The chemical problem at this site is to cover exposed hydrophobic side chains while accommodating the charged and polar groups around them. The target is a 3-hydroxybutyryl-CoA dehydratase from Thermoactinomycetaceae, possibly a single domain of it, and the binder is a nanobody. All structures and outcomes here are model predictions, and experiments might show different effects on binding.

Target sequence: MVFGKVNPTGKYWEMCEVGDRVRETRTVTVKDLFSYLGVTDDQNPLYLEENYAIQAGFEQAVVPAGLFVGWLTSLASMHLPGPGSMIKELRLSFPQALKLGEKVNLSLELTHKCEREKTVTLKASVTSLGKSIVEGEIDVFPPRPLRSLLDNAFENF

Starting nanobody: QVQLQESGGGLVQAGGSLRLSCAASGNVNIISYFGWYRQAPGKEREFVAGILRTVTEYADSVKGRFTISRDNAKNTVYLQMNSLKPEDTAVYYCAAEVPGDPNEYWGQGTQVTVSS

Predicted structure:
């Protein structure tokens, strides 16, 4: 078969299981910082000026918290529950700053399913060398089954 | 549009130093990203060093020996190469990326040859 199924949707709520988990390792680069700057226009001197960061009491320029948020939500929307997922709420803390060039481990683990809302709760973490960089939870609406032939057959007005 | 011109390459003995320059013209600004890359014969192009404002990064193979810097008044990026080794022999390329511009810009390259 040359082409099987088109990009599958993520796990529907009924298919999500407590204990489902995804992990990813990344090295944080200046190129990643450039991409963040390009999207956000965030020119905070803590991120962009080595001398400023050192005078502020950091070892080096600080990695923006927003990069980690984006990577964690990407794990949710691409892997667990996956495509079609919608972020409902983020409850994150940032215990320690991270410097550029370090390797991080990102992790999501499904810890709770809410039947009333049809949401799941993911325990989120980013760690580097055993230190917690980001910790907290993400609530997500998993994808819903696409509407059937009935919706597609209706007039588009 | 961005144009990049490298200079400063040449022949040097092992242990020596060279300073490469990359003059940029066109729509570059203070938040543009600049990088140095190199390609030895028969090998793929590899990252050497990058800079955004004053924040820098280096390939492990050159860390501690090479220093990237920029002069915003001259729109010029430099690569100071110290303690050169024969393994550093390559064509060195300057590259730039500008926020909001999807293109990558490259210079024509400058040859660095380190003799033992």
């Amino acid at each position: 078969m040359v082409f099987g199924k088109v990009n599958p949707t993520g796990k529907y709520w009924e298919m999500c299981e407590v204990g489902d988990r995804v992990r990813e390792t990344r090295t944080v680069t200046v190129k990643d910082l450039f991409s963040y700057l390009g999207v956000t226009d965030d020119q905070n001197p803590l991120y962009l000026e080595e001398n400023y960061a050192i005078q502020a009491g950091f070892e080096q320029a600080v990695v923006p918290a927003g990069l980690f948020v984006g990577w964690l939500t990407s794990l949710a929307s691409m892997h667990l529950p996956g495509p079609g997922s919608m972020i409902k709420e983020l409850r994150l803390s940032f215990p320690q700053a991270l410097k550029l060039g370090e390797k991080v481990n990102l992790s999501l683990e499904l810890t709770h399913k809410c039947e009333r809302e049809k949401t799941v709760t993911l325990k989120a973490s980013v760690t580097s060398l055993g230190k917690s960089i980001v910790e907290g939870e993400i609530d997500v609406f998993p994808p819903r089954p696409l509407r059937s032939l009935l919706d597609n057959a209706f007039e588009n007005f | 549009q961005v144009q990049l011109q490298e200079s400063g390459g040449g022949l040097v003995q092992a242990g020596g130093s060279l300073r490469l320059s990359c003059a940029a013209s066109g729509n570059v600004n203070i938040i543009s990203y600049f990088g140095w890359y190199r390609q030895a014969p028969g090998k793929e192009r590899e990252f050497v060093a990058g800079i955004l404002r004053t924040v820098t990064e280096y390939a492990d193979s050159v860390k501690g020996r090479f220093t990237i810097s920029r002069d915003n008044a001259k729109n010029t990026v430099y690569l100071q190469m110290n303690s050169l080794k024969p393994e550093d022999t390559a064509v060195y390329y300057c590259a730039a990326e500008v926020p909001g511009d999807p293109n990558e810009y490259w210079g024509q390259g400058t040859q660095v040859t380190v003799s033992s």

Numbering runs sequentially along each chain, with no antibody scheme. The target presents a helical face carrying V30, K31, L33, F34 and L37, with L48, E49 and E50 nearby. The nanobody meets it with I31 and Y33 in CDR1, L52 through V55 and E57 in CDR2, and E97 and P99 in CDR3. Every mutation is in the nanobody.

Round 1 combines T56N and E57Y, and scores far below the starting design. T56 only grazes the target, while E57 rests on target V30 and hydrogen bonds to its backbone. The variant has no reliable pose, so neither mutation can be singled out.

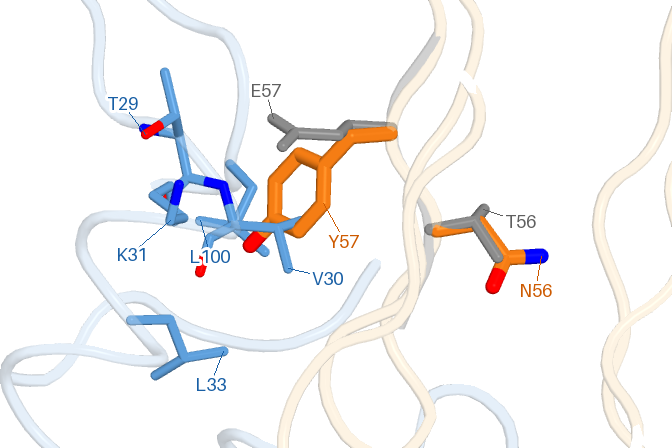
E57Y and T56N overlaid on the earlier pose near target T29, V30 and K31, with old side chains gray, new ones orange and target residues blue. Here and below, any dashes link polar atoms that lie close in one sampled model; the discussion ignores those that don't recur across predictions.

Round 2 makes E57D, which ranks higher and becomes the best design so far. D57 keeps the packing and backbone hydrogen bond at target V30 and also touches T29. The shorter acid may make the same bond with less flexibility to give up.

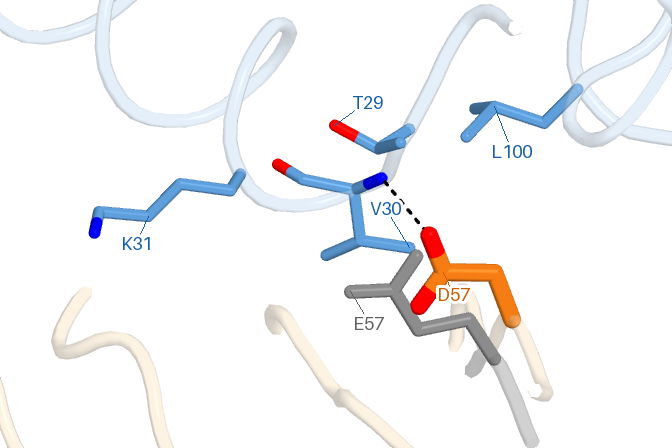
E57D beside target T29, V30 and K31.

With R53F, round 3 ranks far lower than the D57 design. R53 lies against target L48 and forms a salt bridge with E49. Phenylalanine cannot pair with a carboxylate, which may be why no dependable pose emerges.

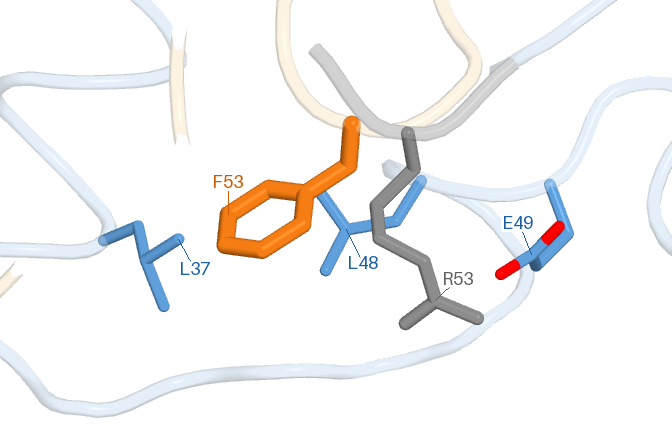
R53F overlaid on the earlier pose near target L48 and E49.

Round 4 brings I31M, R53H and V98E, and scores below the best design so far. M31 keeps target L37 and Q43 and adds L48, while position 98 still only brushes F34. H53 touches L48 and E49 without a salt bridge, a plausible cost, though the mutations are not separated.

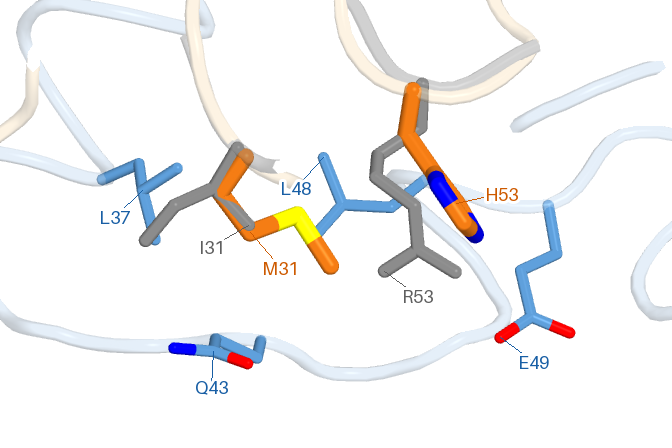
I31M and R53H with target L37, Q43, L48 and E49.

In round 5, I31M with D57N ranks far lower. No trustworthy pose remains to compare with I31 on target L37 and Q43 or D57 on V30. Methionine allows a pose in round 4, so suspicion falls on the lost acid, but the backgrounds differ.

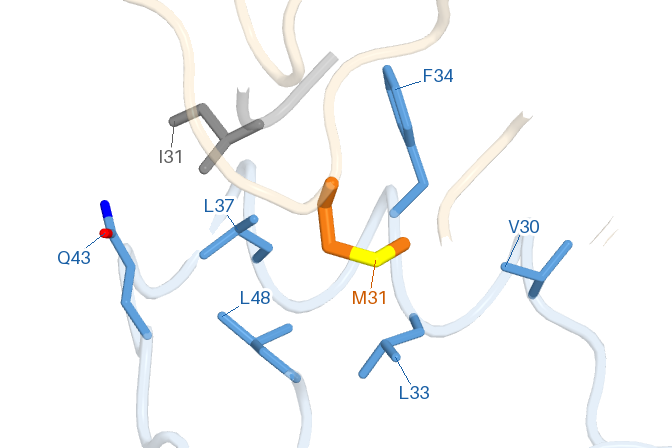
I31M near target L37, Q43 and L48.

R53L and V55L, in round 6, score far below the best design so far. The pose is uncertain. Leucine cannot replace the salt bridge to target E49, and the larger residue at 55 may crowd the spot where valine nestles among L33, L48, E50, A61 and L100.

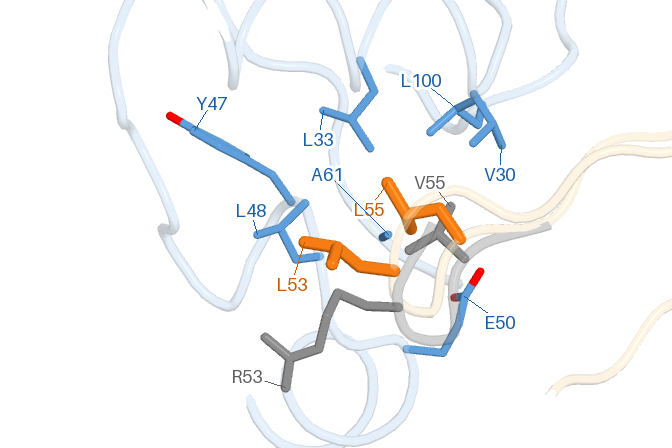
V55L and R53L overlaid on the earlier pose near target L33, L48, E50 and L100.

Round 7 pairs Y33E with P99Y and ranks far lower. Y33 spans target V30, K31 and F34, and P99 also rests on F34. The variant cannot be placed reliably, perhaps because both sets of packing contacts are disturbed at once.

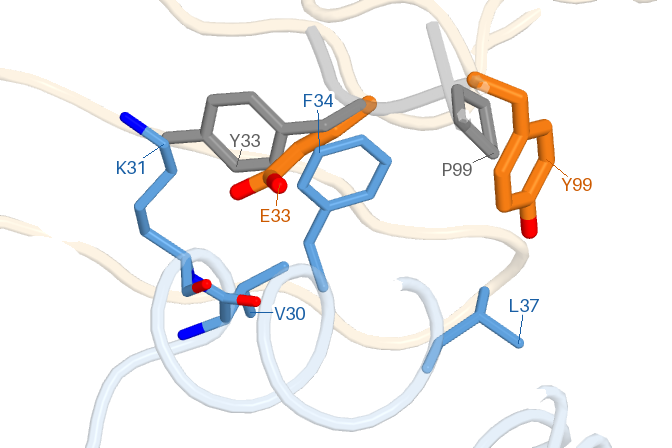
Y33E and P99Y overlaid on the earlier pose near target V30, K31 and F34.

Round 8 tests R53Y alone, and it scores far below the D57 design. As with phenylalanine, there is no credible pose. A ring, even with a hydroxyl, appears unable to replace arginine against target L48 and E49.

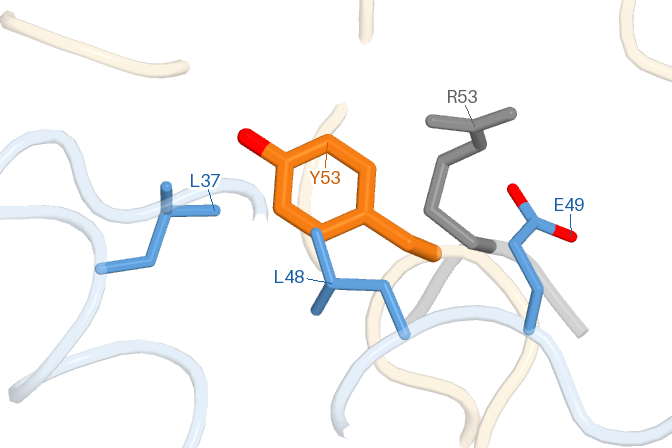
R53Y overlaid on the earlier pose near target L48 and E49.

Round 9 introduces I30R and I31F, which rank higher and are carried forward. F31 retains target L37 and Q43 and reaches L48, R30 grazes Q43 where isoleucine had no lasting contact, and R53 now also packs against E49. Wider coverage may help, although M31 reaches L48 too in a lower-ranked variant.

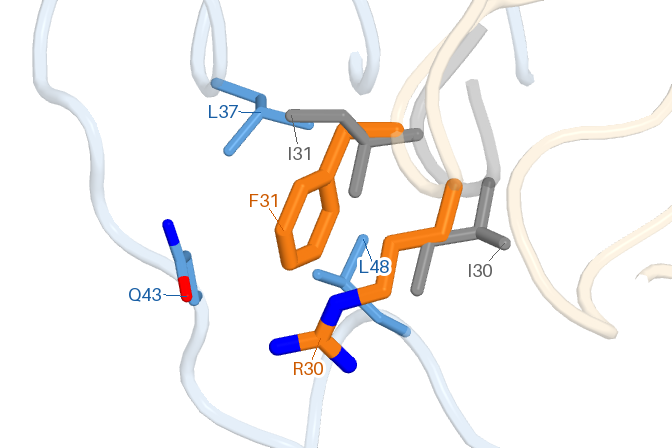
I31F and I30R with target L37, Q43 and L48.

In round 10, F31I plus R53I scores far below that design. I53 keeps target L48 but loses E49, and the restored I31 holds no steady contact. Nanobody L52 leaves L37 and picks up V30, while T54 packs against E49, suggesting that the loop shifts without its salt bridge.

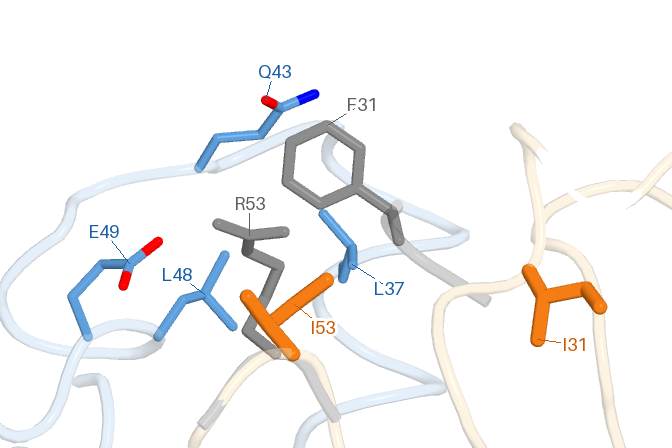
R53I and F31I near target L37, Q43, L48 and E49.

Round 11 makes F31R, R53K and D57Y, and ranks far lower. The contacts of F31 with target L37, R53 with E49 and D57 with V30 are all at stake, and no reliable pose results. Lysine keeps the charge, but cannot be judged in this company.

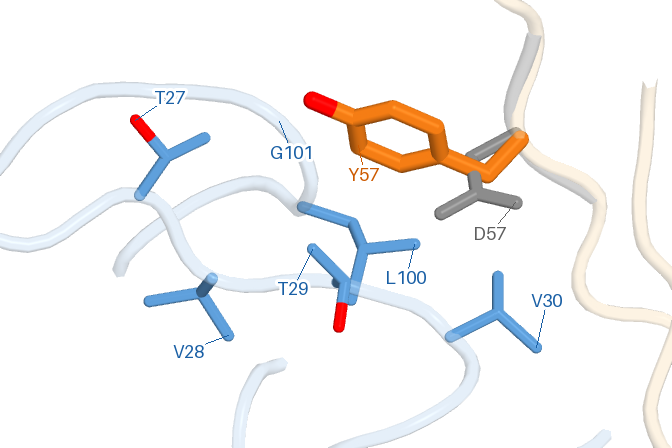
D57Y overlaid on the earlier pose near target T29, V30 and L100.

R30Q, F31N and P99L arrive together in round 12 and score above the best design so far, replacing it. L99 covers target F34 and L37, where proline reached only F34. N31 keeps just L37, and Q30 has no steady contact. R53 gains a hydrogen bond to Q43 and V55 regains A61, while T54 loses its bonds to the L48 backbone. The smaller residue at 31 may give R53 access to Q43, but credit belongs to the set.

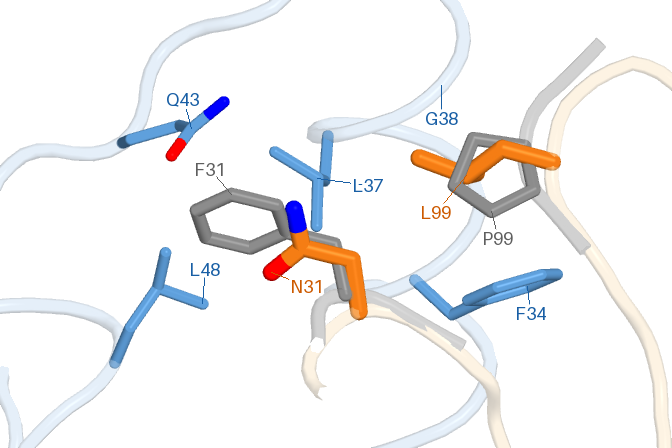
F31N and P99L with target F34, L37, Q43 and L48.

Round 13, with I51V, R53S and E104K, ranks lower. S53 hydrogen bonds to target E49 and the L48 backbone, which T54 also bonds to again, but the salt bridge and Q43 bond are gone. K104 puts a positive charge near target K31, and position 51 still barely meets V30. Either electrostatic change could explain the drop.

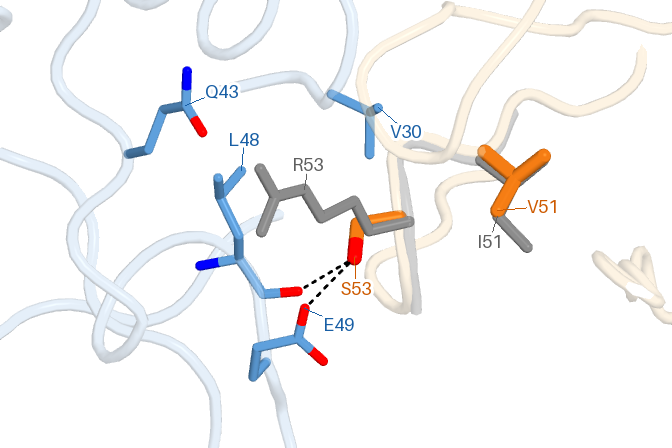
R53S and I51V near target V30, Q43, L48 and E49.

The single mutation L52S in round 14 scores far below the best design so far. Leucine sits among target L33, F34, L37 and L48, whereas serine only skims V30, F34 and L48. Nanobody V55 trades L33 for V30, and a regained bond from T54 to the L48 backbone does not compensate. The hydrophobic center is probably left underfilled.

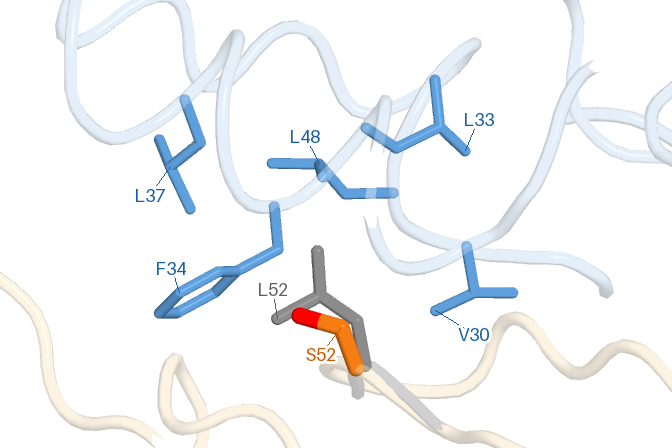
L52S among target L33, F34, L37 and L48.

Round 15 combines L52W, T54N and V98W, and ranks far lower. With no dependable pose, the cause is open. Tryptophan may overfill the space L52 occupies, and asparagine may upset the bond from T54 to the target E50 backbone. V98 had little contact to lose.

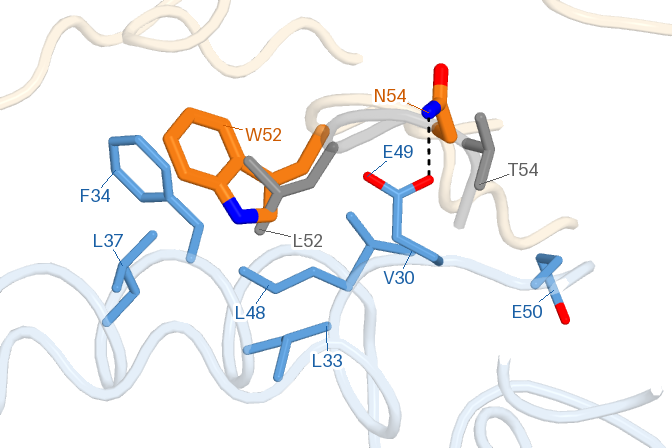
L52W and T54N near target F34, L37, L48 and E50.

In round 16, N31H, Y33K and L99F score far below the best design so far. All three positions normally touch the target helix, and the variant has no settled pose. Lysine at 33 would replace a ring with a positive charge beside target K31, one possible cause.

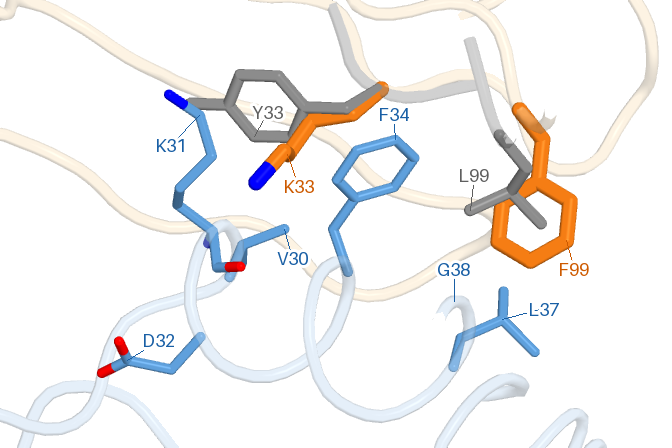
Y33K and L99F overlaid on the earlier pose near target K31, F34 and L37.

Round 17 takes L99F alone, and it ranks lower. The ring lies against target G38 and gives up leucine's packing on F34 and L37, so shape seems to matter more than hydrophobic bulk. The milder drop suggests that N31H or Y33K adds to the loss in round 16.

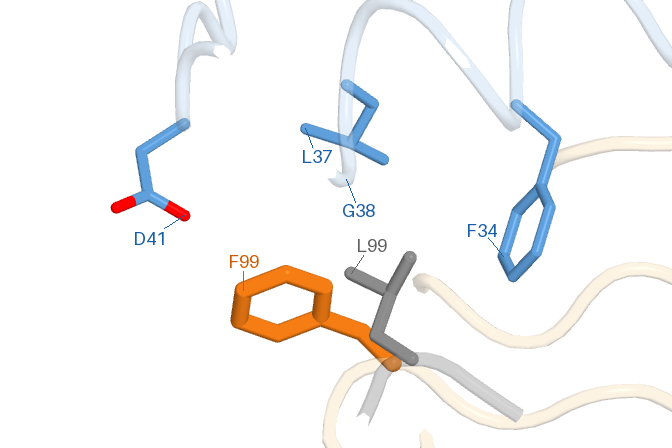
L99F near target F34, L37 and G38.

Round 18 makes N31S and L99P, scoring below the best design so far. Proline keeps target F34 but misses L37, and serine only brushes those residues where asparagine packed against L37. Thinner coverage of L37 is a likely reason.

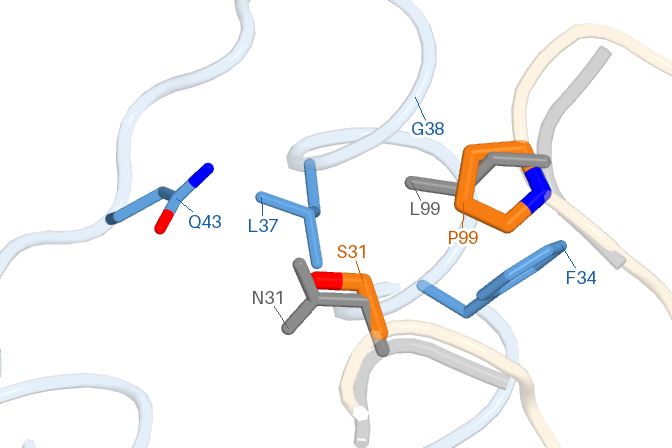
L99P and N31S near target F34, L37 and Q43.

The best design overall comes from round 12. It carries I30Q, I31N, E57D and P99L, ranks far higher than the start, and has a confidently predicted interface.

Final nanobody: QVQLQESGGGLVQAGGSLRLSCAASGNVNQNSYFGWYRQAPGKEREFVAGILRTVTDYADSVKGRFTISRDNAKNTVYLQMNSLKPEDTAVYYCAAEVLGDPNEYWGQGTQVTVSS

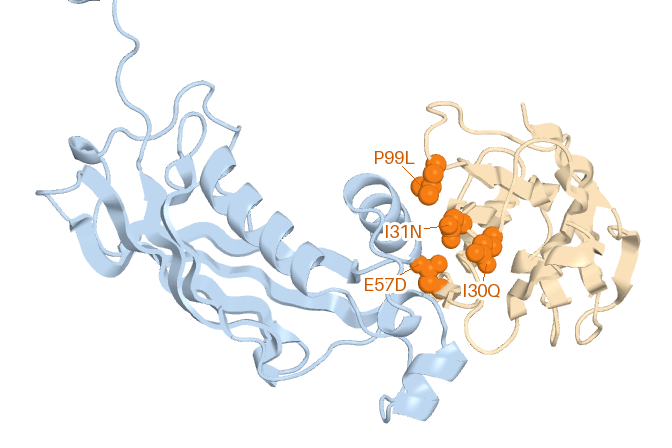
The final complex, with the target pale blue, the nanobody pale orange and side chains that differ from the start as orange spheres.

The predictions favor a binder that covers the target's hydrophobic patch with medium-sized aliphatic side chains: L52 among L33, F34, L37 and L48, V55 beside it, and L99 across F34 and L37. Nanobody Y33 adds a ring over V30, K31 and F34, though it is never changed alone. Position 31 appears more flexible, with both phenylalanine and asparagine occurring in improved designs.

Around the patch, the predictions favor arginine at 53, pairing with target E49 and hydrogen bonding to Q43; every variant that replaces it ranks lower. Aspartate is preferred over glutamate at 57, against the V30 backbone. The untested E97 pairs with target K31, and T54 bonds to the E50 backbone.

The clearest things to avoid are a small polar residue at 52, an aromatic ring at 53 and phenylalanine at 99. Combined mutations also argue, less firmly, against extra bulk at 52 or 55, losing the acid at 57, and placing positive charge near target K31.